# Design review: a minibinder against FlhA

The binder covered a mostly helical surface of the flagellar biosynthesis protein FlhA from unclassified Candidatus Latescibacteria, where leucine, methionine and alanine side chains lay among threonines and charged residues.

Target sequence: MPIKDLLTIMETLADYASLVKDTETLTEYVRHALGRTICQLYKNQDGSISVITVDPKVEQMVAESTQQTPGGITVAVEPEKLQRLFAKLNELVELMNSEGQQPILLSSPNVRLAFRKLTEAQFPQLVVLSYNEIVPGVELYSKGVLKIGNED

Starting binder, 66 residues: NRDLEEFARFLRARARHLARGGSPREFRDTPDYARYSRSFERVRRELGRTDPLLYPILPPIFFFYR

Here is the predicted structure of the unmutated complex.
Amino acid sequence: MPIKDLLTIMETLADYASLVKDTETLTEYVRHALGRTICQLYKNQDGSISVITVDPKVEQMVAESTQQTPGGITVAVEPEKLQRLFAKLNELVELMNSEGQQPILLSSPNVRLAFRKLTEAQFPQLVVLSYNEIVPGVELYSKGVLKIGNED
Amino acid sequence: NRDLEEFARFLRARARHLARGGSPREFRDTPDYARYSRSFERVRRELGRTDPLLYPILPPIFFFYR
């Protein structure tokens, strides 16, 4: 990393740390500032990133299931909905694994941490990214969409 | 939050030191390091608990140039 970029990153992180009240919020700003580094870790040989995208209704459900506590956010999804969501997510993760690709879920910035907390125990191999971590010029390829199933 | 404020002060001091061409070893001997390093490490550990990706990325930023 060039020294000039390193100085800019340190000053940017210092500014964010002065503006936020907790480390979870700081984490999201740090990730946004490190988008180039994050993209470099996960891009394919052709420079694209292959991802599972999230249906807007699923993002809204997760957002509505998220509560702020003194220890950070907590996410509590109704068990039957969670089971259906995880069944679909498992299909998509296994698809990416079968193709030799890193399983990556791409969400809106406001729910990235919630999705990570929701999925990390069952899917420890799943990487969760947000749209604001994708730098200009990186092509995104959707391998499928995380939806709750056709029931209900 | 005092830890977040001292984290910020540590980063600014480290940036100034790097900008002057100072080595990481020299920075560790500065008063700024002595004053803020514990808060910096507490915040770094907390960031690593929140997002394990950040733990290995942050050390290269601060200790990359020996």
């Amino acid at each position: 990393m060039p020294i000039k970029d390193l100085l800019t990153i340190m000053e940017t992180l210092a500014d964010y740390a002065s503006l936020v009240k907790d480390t979870e919020t700081l984490t999201e700003y740090v990730r946004h500032a490190l988008g180039r580094t994050i993209c470099q870790l996960y891009k394919n040989q052709d420079g694209s990133i292959s991802v599972i995208t999230v249906d807007p209704k699923v993002e809204q459900m997760v957002a509505e299931s998220t509560q702020q506590t003194p220890g950070g956010i907590t996410v509590a999804v109704e068990p039957e909905k969670l089971q259906r969501l995880f069944a679909k997510l498992n299909e998509l993760v296994e698809l990416m694994n079968s193709e030799g690709q890193q399983p990556i879920l791409l969400s809106s910035p406001n729910v990235r941490l919630a999705f990570r907390k929701l999925t990390e125990a069952q899917f420890p191999q799943l990487v969760v990214l947000s749209y604001n971590e994708i730098v200009p010029g990186v092509e995104l390829y959707s391998k499928g969409v995380l939806k709750i199933g056709n029931e209900d | 939050n005092r830890d977040l404020e001292e984290f910020a002060r540590f980063l600014r001091a480290r940036a100034r030191h790097l900008a002057r061409g100072g080595s990481p070893r020299e920075f560790r001997d500065t008063p700024d390091y002595a004053r803020y390093s514990r808060s910096f490490e507490r915040v770094r550990r907390e960031l690593g608990r929140t997002d394990p990706l950040l733990y290995p990325i942050l050390p290269p930023i601060f200790f990359f140039y020996r």

All structures were predicted, and effects on binding were computed from them rather than measured. Each candidate was made from the template, the best design so far, and its mutations were kept only where stated.

## A8M and R12Q

Binder A8 and R12, in helix 1, both touched target A14, and R12 formed a salt bridge with target D15. Predicted binding deteriorated sharply versus the template, and no reliable pose emerged. Crowding by methionine or loss of the charge pair could have been responsible.

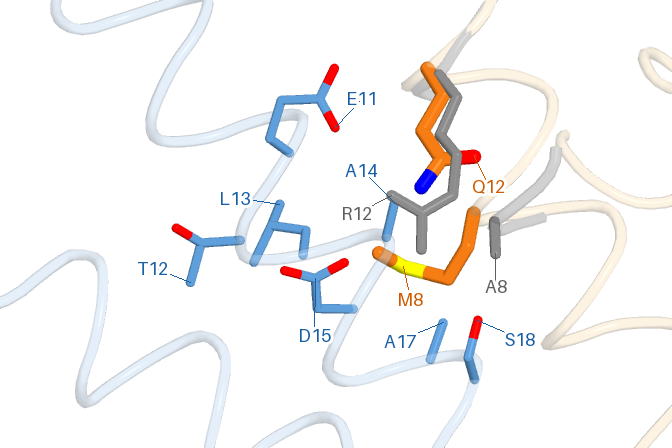
A8M and R12Q overlaid on the template pose near target A14 and D15, with old side chains gray, new ones orange and target residues blue. The close-ups each come from a single predicted structure, whose polar contacts are dashed; some don't hold up in repeat predictions, and the text doesn't count them.

## V43L and R49Y

In helix 3, binder V43 grazed target T23 and L26, while binder R49 had no steady partner. The variant was predicted to lose much of its affinity. It could not be placed confidently, which those sparse contacts did not explain.

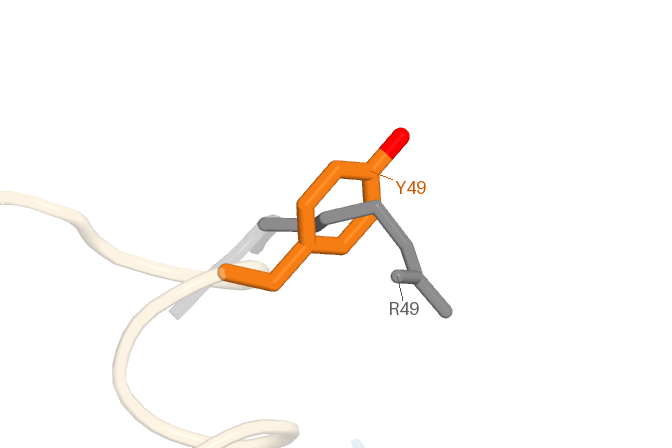
R49Y, with no target residue close enough to draw.

## F7L

Binder F7, in helix 1, lay against target A17 and L26. The computed verdict on leucine was weaker binding. It kept only A17, and other contacts with target I3, L6 and M10 lapsed, suggesting that the larger ring helped seat the binder.

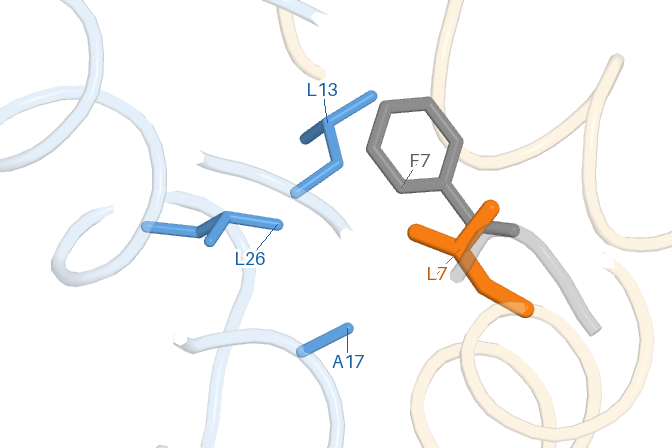
F7L beside target L13, A17 and L26.

## L4I and L54Q

Binder L4, in helix 1, touched target V20, K21 and D22, and binder loop residue L54 met target R31. Under these mutations, predicted affinity fell steeply. No dependable pose remained, perhaps because isoleucine fitted differently or glutamine made a nonpolar contact polar.

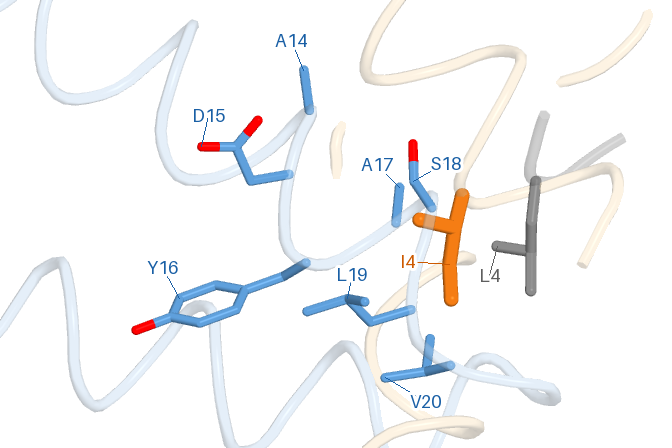
L4I overlaid on the template pose near target A17, S18 and V20.

## E46R and D51N

Binder E46, in helix 3, touched target T23, while binder loop residue D51 met target T27 and paired with target R31 and R112. Given both mutations, the model expected greatly diminished binding. The pose was uncertain, plausibly because the binder had become more positive near the target's arginines.

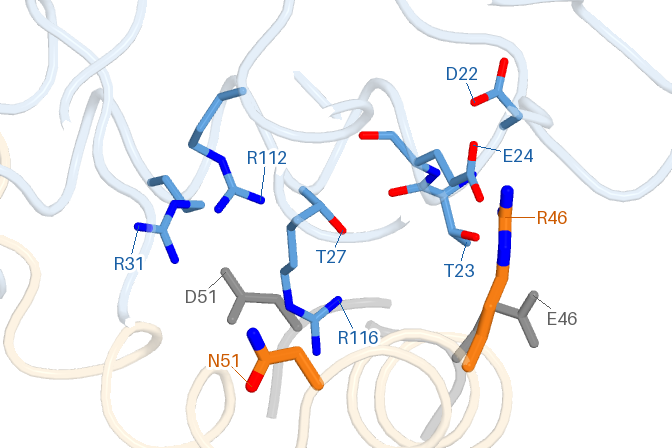
E46R and D51N overlaid on the template pose near target T23, R31 and R112.

## A19L

Binder A19, in helix 1, rested against target L7. With leucine there, predicted binding held steady, and the template stood. The larger side chain met the same partner, apparently adding nothing useful.

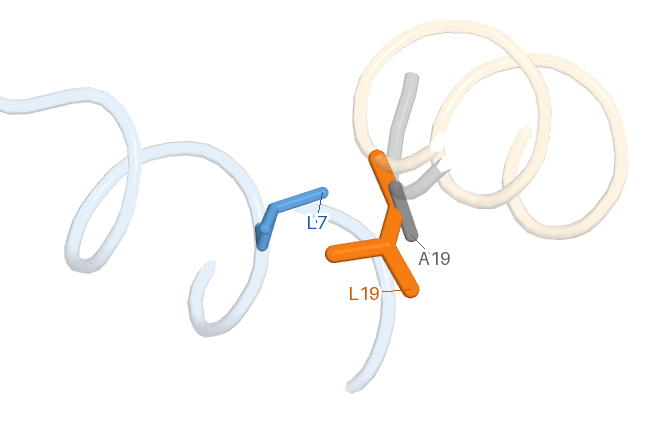
A19L beside target L7.

## L47I

Binder L47, in helix 3, contacted target L26 and T27. The L47I variant was predicted to gain affinity and became the template. Isoleucine only brushed target T23, L26, T27 and V30, and binder D51 lost its contact with T27. These lighter contacts did not explain the gain.

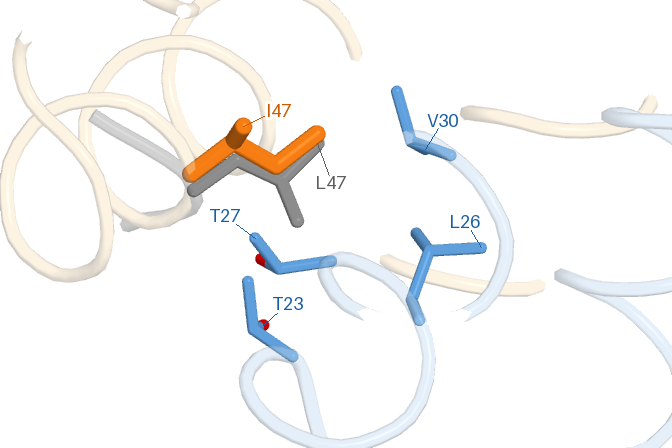
L47I among target T23, L26, T27 and V30.

## T50I and L54I

Binder T50, in helix 3, touched target E24 and T27, and binder L54 met target R31. The computed verdict was improved binding, and both mutations were kept. Binder I50 added target T23, binder I54 added target V30, and binder R12 gained a hydrogen bond to target S18. Broader nonpolar contact probably helped, though neither mutation could be credited alone.

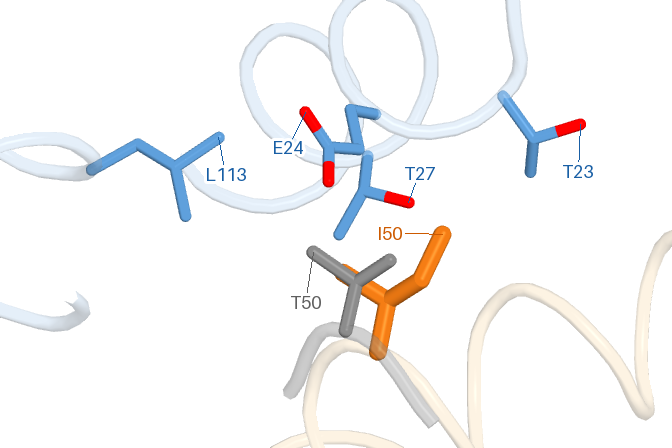
T50I beside target T23, E24, T27 and L113.

## F40L and F64L

Binder F40, in helix 3, grazed target M10, and binder loop residue F64 covered target L7 and M10. Under the two leucines, predicted affinity dropped sharply. No convincing pose emerged, and either ring may have supported the interface or the binder's own fold.

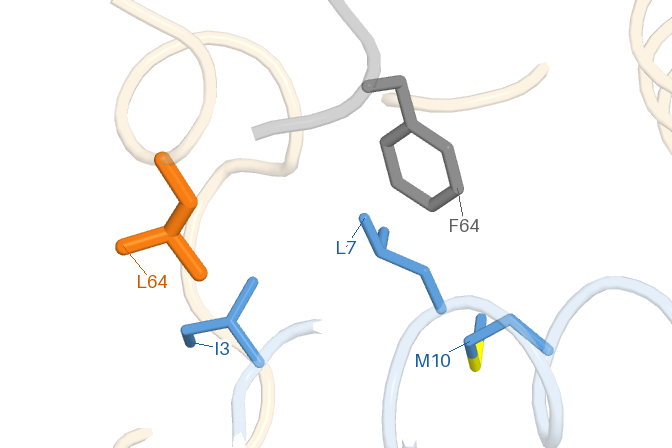
F64L overlaid on the template pose near target I3, L7 and M10.

## E46N

Binder E46 now both touched and hydrogen-bonded to target T23. Given asparagine, the model expected much weaker binding and could not settle on a pose. The shorter, neutral side chain may have lacked the necessary reach or charge.

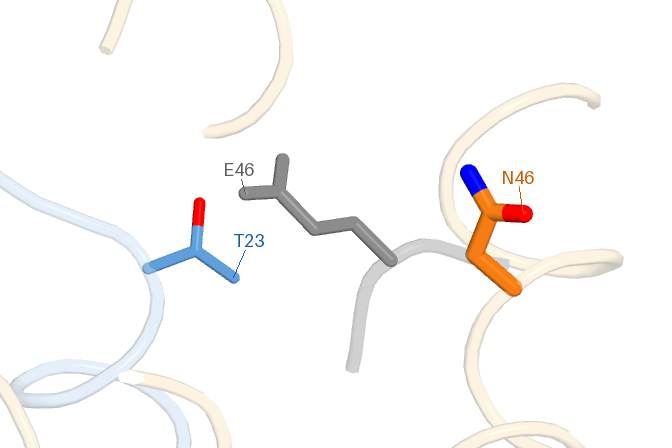
E46N overlaid on the template pose beside target T23.

## D51S

Binder D51 held a salt bridge with target R31. With serine, predicted binding deteriorated severely and the pose became unreliable. Loss of the charge pair was the likely cause, consistent with the earlier candidate containing D51N.

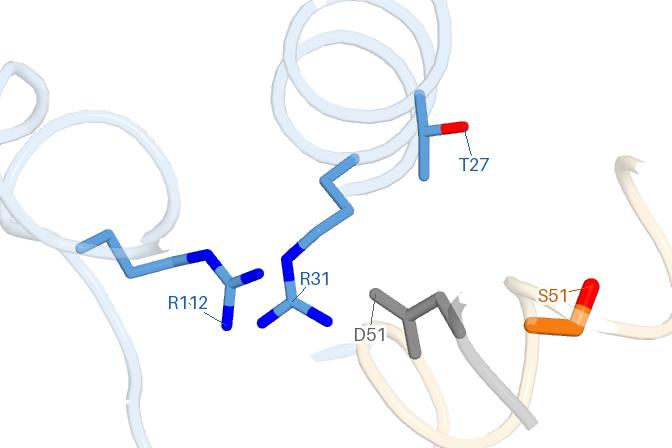
D51S overlaid on the template pose near target T27, R31 and R112.

## P59N

Binder loop residue P59 lay against target L6, L7 and M10. The variant was predicted to keep about the same affinity and was not adopted. Asparagine found no steady partner, but other contacts shifted: binder L58 reached target V30 and binder I61 reached target M10, possibly compensating.

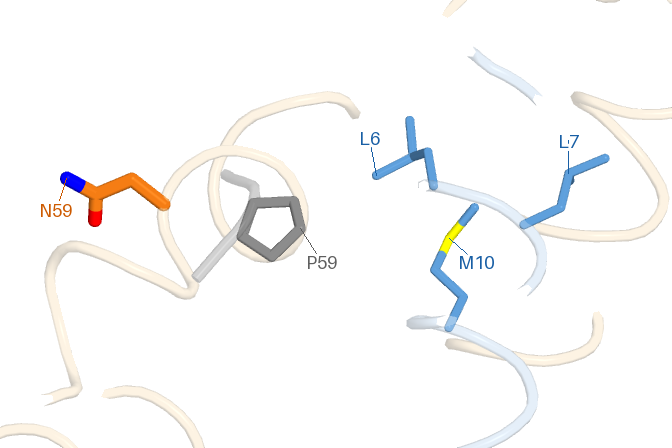
P59N near target L6, L7 and M10.

## I47L and I54L

These reversions replaced binder I47, then touching target T27, and binder I54, touching target V30 and R31. The computed verdict was greatly weakened binding. Binder L47 met target T23, L26 and T27, binder L54 traded R31 for T27, and binder E46 lost its hydrogen bond. Isoleucine's shape may have positioned this region better, even though leucine at 47 touched more of the target.

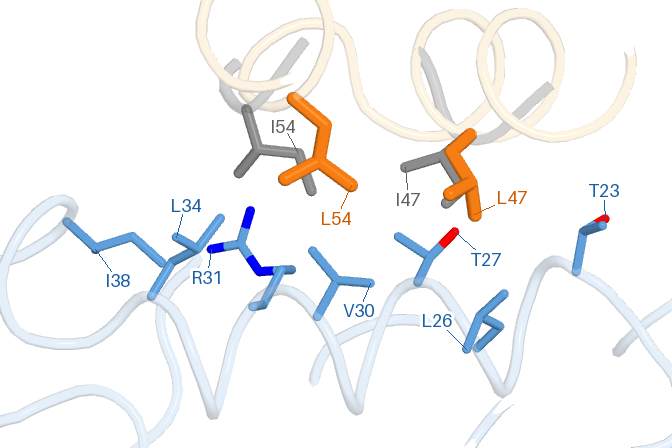
I47L and I54L near target T23, L26, T27, V30 and R31.

## R14Y and I47Q

Binder R14, in helix 1, formed a salt bridge with target E11, and binder I47 touched target T27. Under this pair, predicted affinity fell a long way, leaving no trustworthy pose. A polar group at 47 or a bulky ring at 14 might have been at fault.

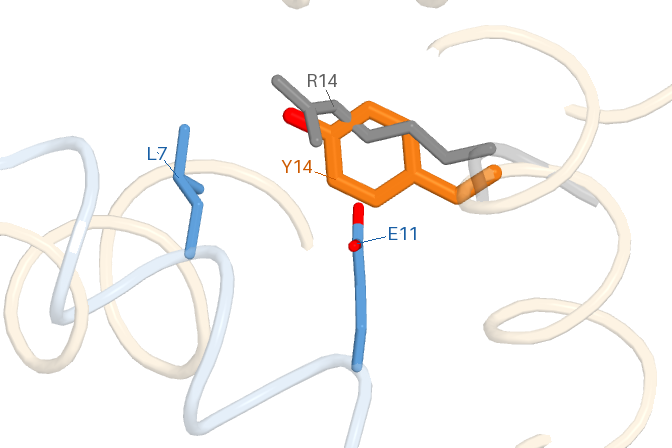
R14Y overlaid on the template pose near target L7 and E11.

## I47H and F63M

Binder I47 met target T27, and binder loop residue F63 met target I3. Given these mutations, the model expected far poorer binding. The binder's placement was uncertain; histidine may have suited an aliphatic site badly, but the lost phenylalanine could also have mattered.

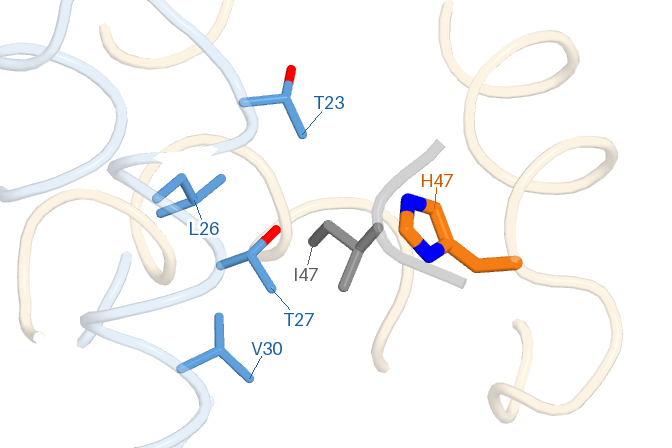
I47H overlaid on the template pose among target T23, L26, T27 and V30.

## R14Q and R66Q

Binder R14 paired with target E11, while the binder's terminal R66 had no steady contact. Predicted binding improved over the template, and both mutations were kept. Binder Q14 and L18 settled against target M10, while binder Q66 stayed free. The salt bridge was evidently dispensable, and better packing or reduced positive charge could have explained the gain.

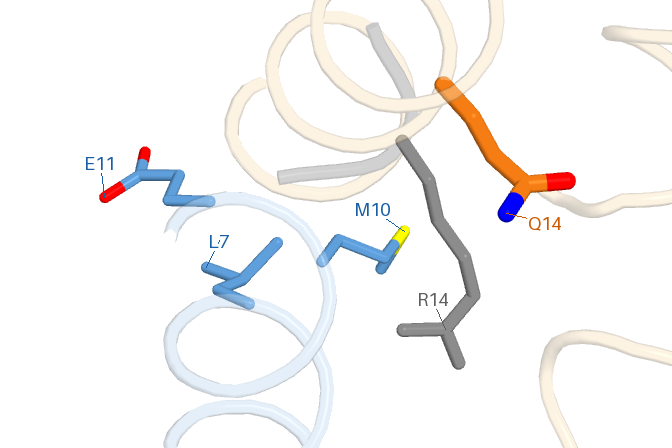
R14Q beside target L7, M10 and E11.

## A8L

Binder A8 sat against target A14. The A8L variant was predicted to lose affinity heavily. Leucine met target A17 instead, binder F7 lost A17, and binder L11 lost target L13 and A14. The bulk probably pushed helix 1 away, as methionine may have done earlier.

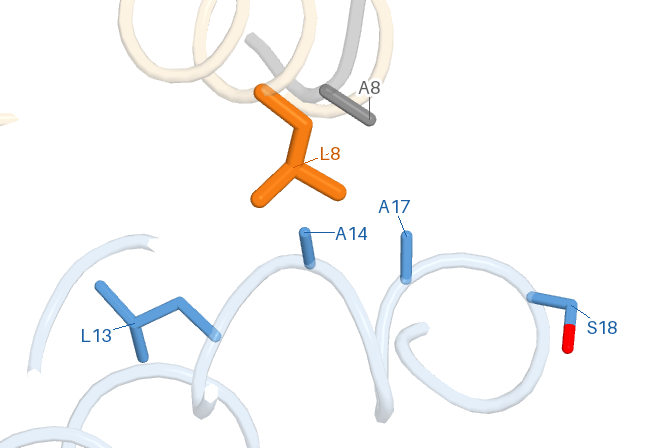
A8L near target L13, A14, A17 and S18.

## The final design and what the target wants

The best design carried R14Q, L47I, T50I, L54I and R66Q. Its predicted binding was far better than at the start, with a confidently modelled interface.

Final sequence: NRDLEEFARFLRAQARHLARGGSPREFRDTPDYARYSRSFERVRREIGRIDPLIYPILPPIFFFYQ

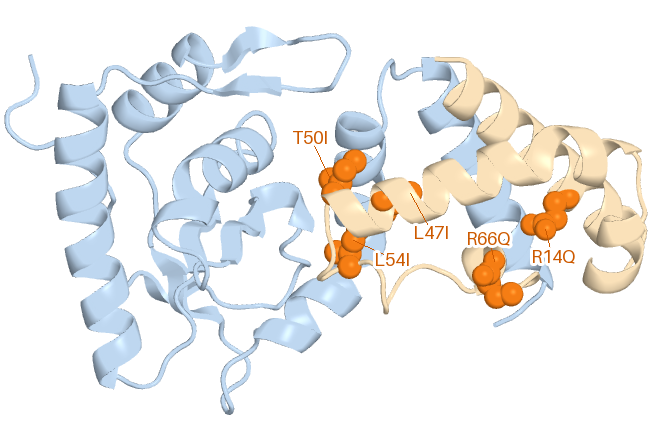
The final complex, with the target pale blue, the binder pale orange and side chains changed from the start as orange spheres.

Along binder helix 1, the predictions favored aromatic F7 against target A17 and L26, and small A8 against target A14, leaving room for binder L11 to cover target M10, L13 and A14. Binder R12 paired with target D15, though it was never changed alone. Glutamines at binder 14 and 66 were favored together.

In helix 3 and the following loop, they favored isoleucine at binder 47 and, jointly, at 50 and 54, along the target stretch from T23 to L34. They also favored acidic side chains at binder E46, for the hydrogen bond to target T23, and binder D51, for the salt bridge with target R31.

Binder positions 19 and 59 tolerated the substitutions tried. The predictions argued against enlarging binder A8, shrinking F7, or replacing E46 or D51 with short neutral residues. Polar residues at 47 also looked unfavorable, but were seen only alongside other mutations.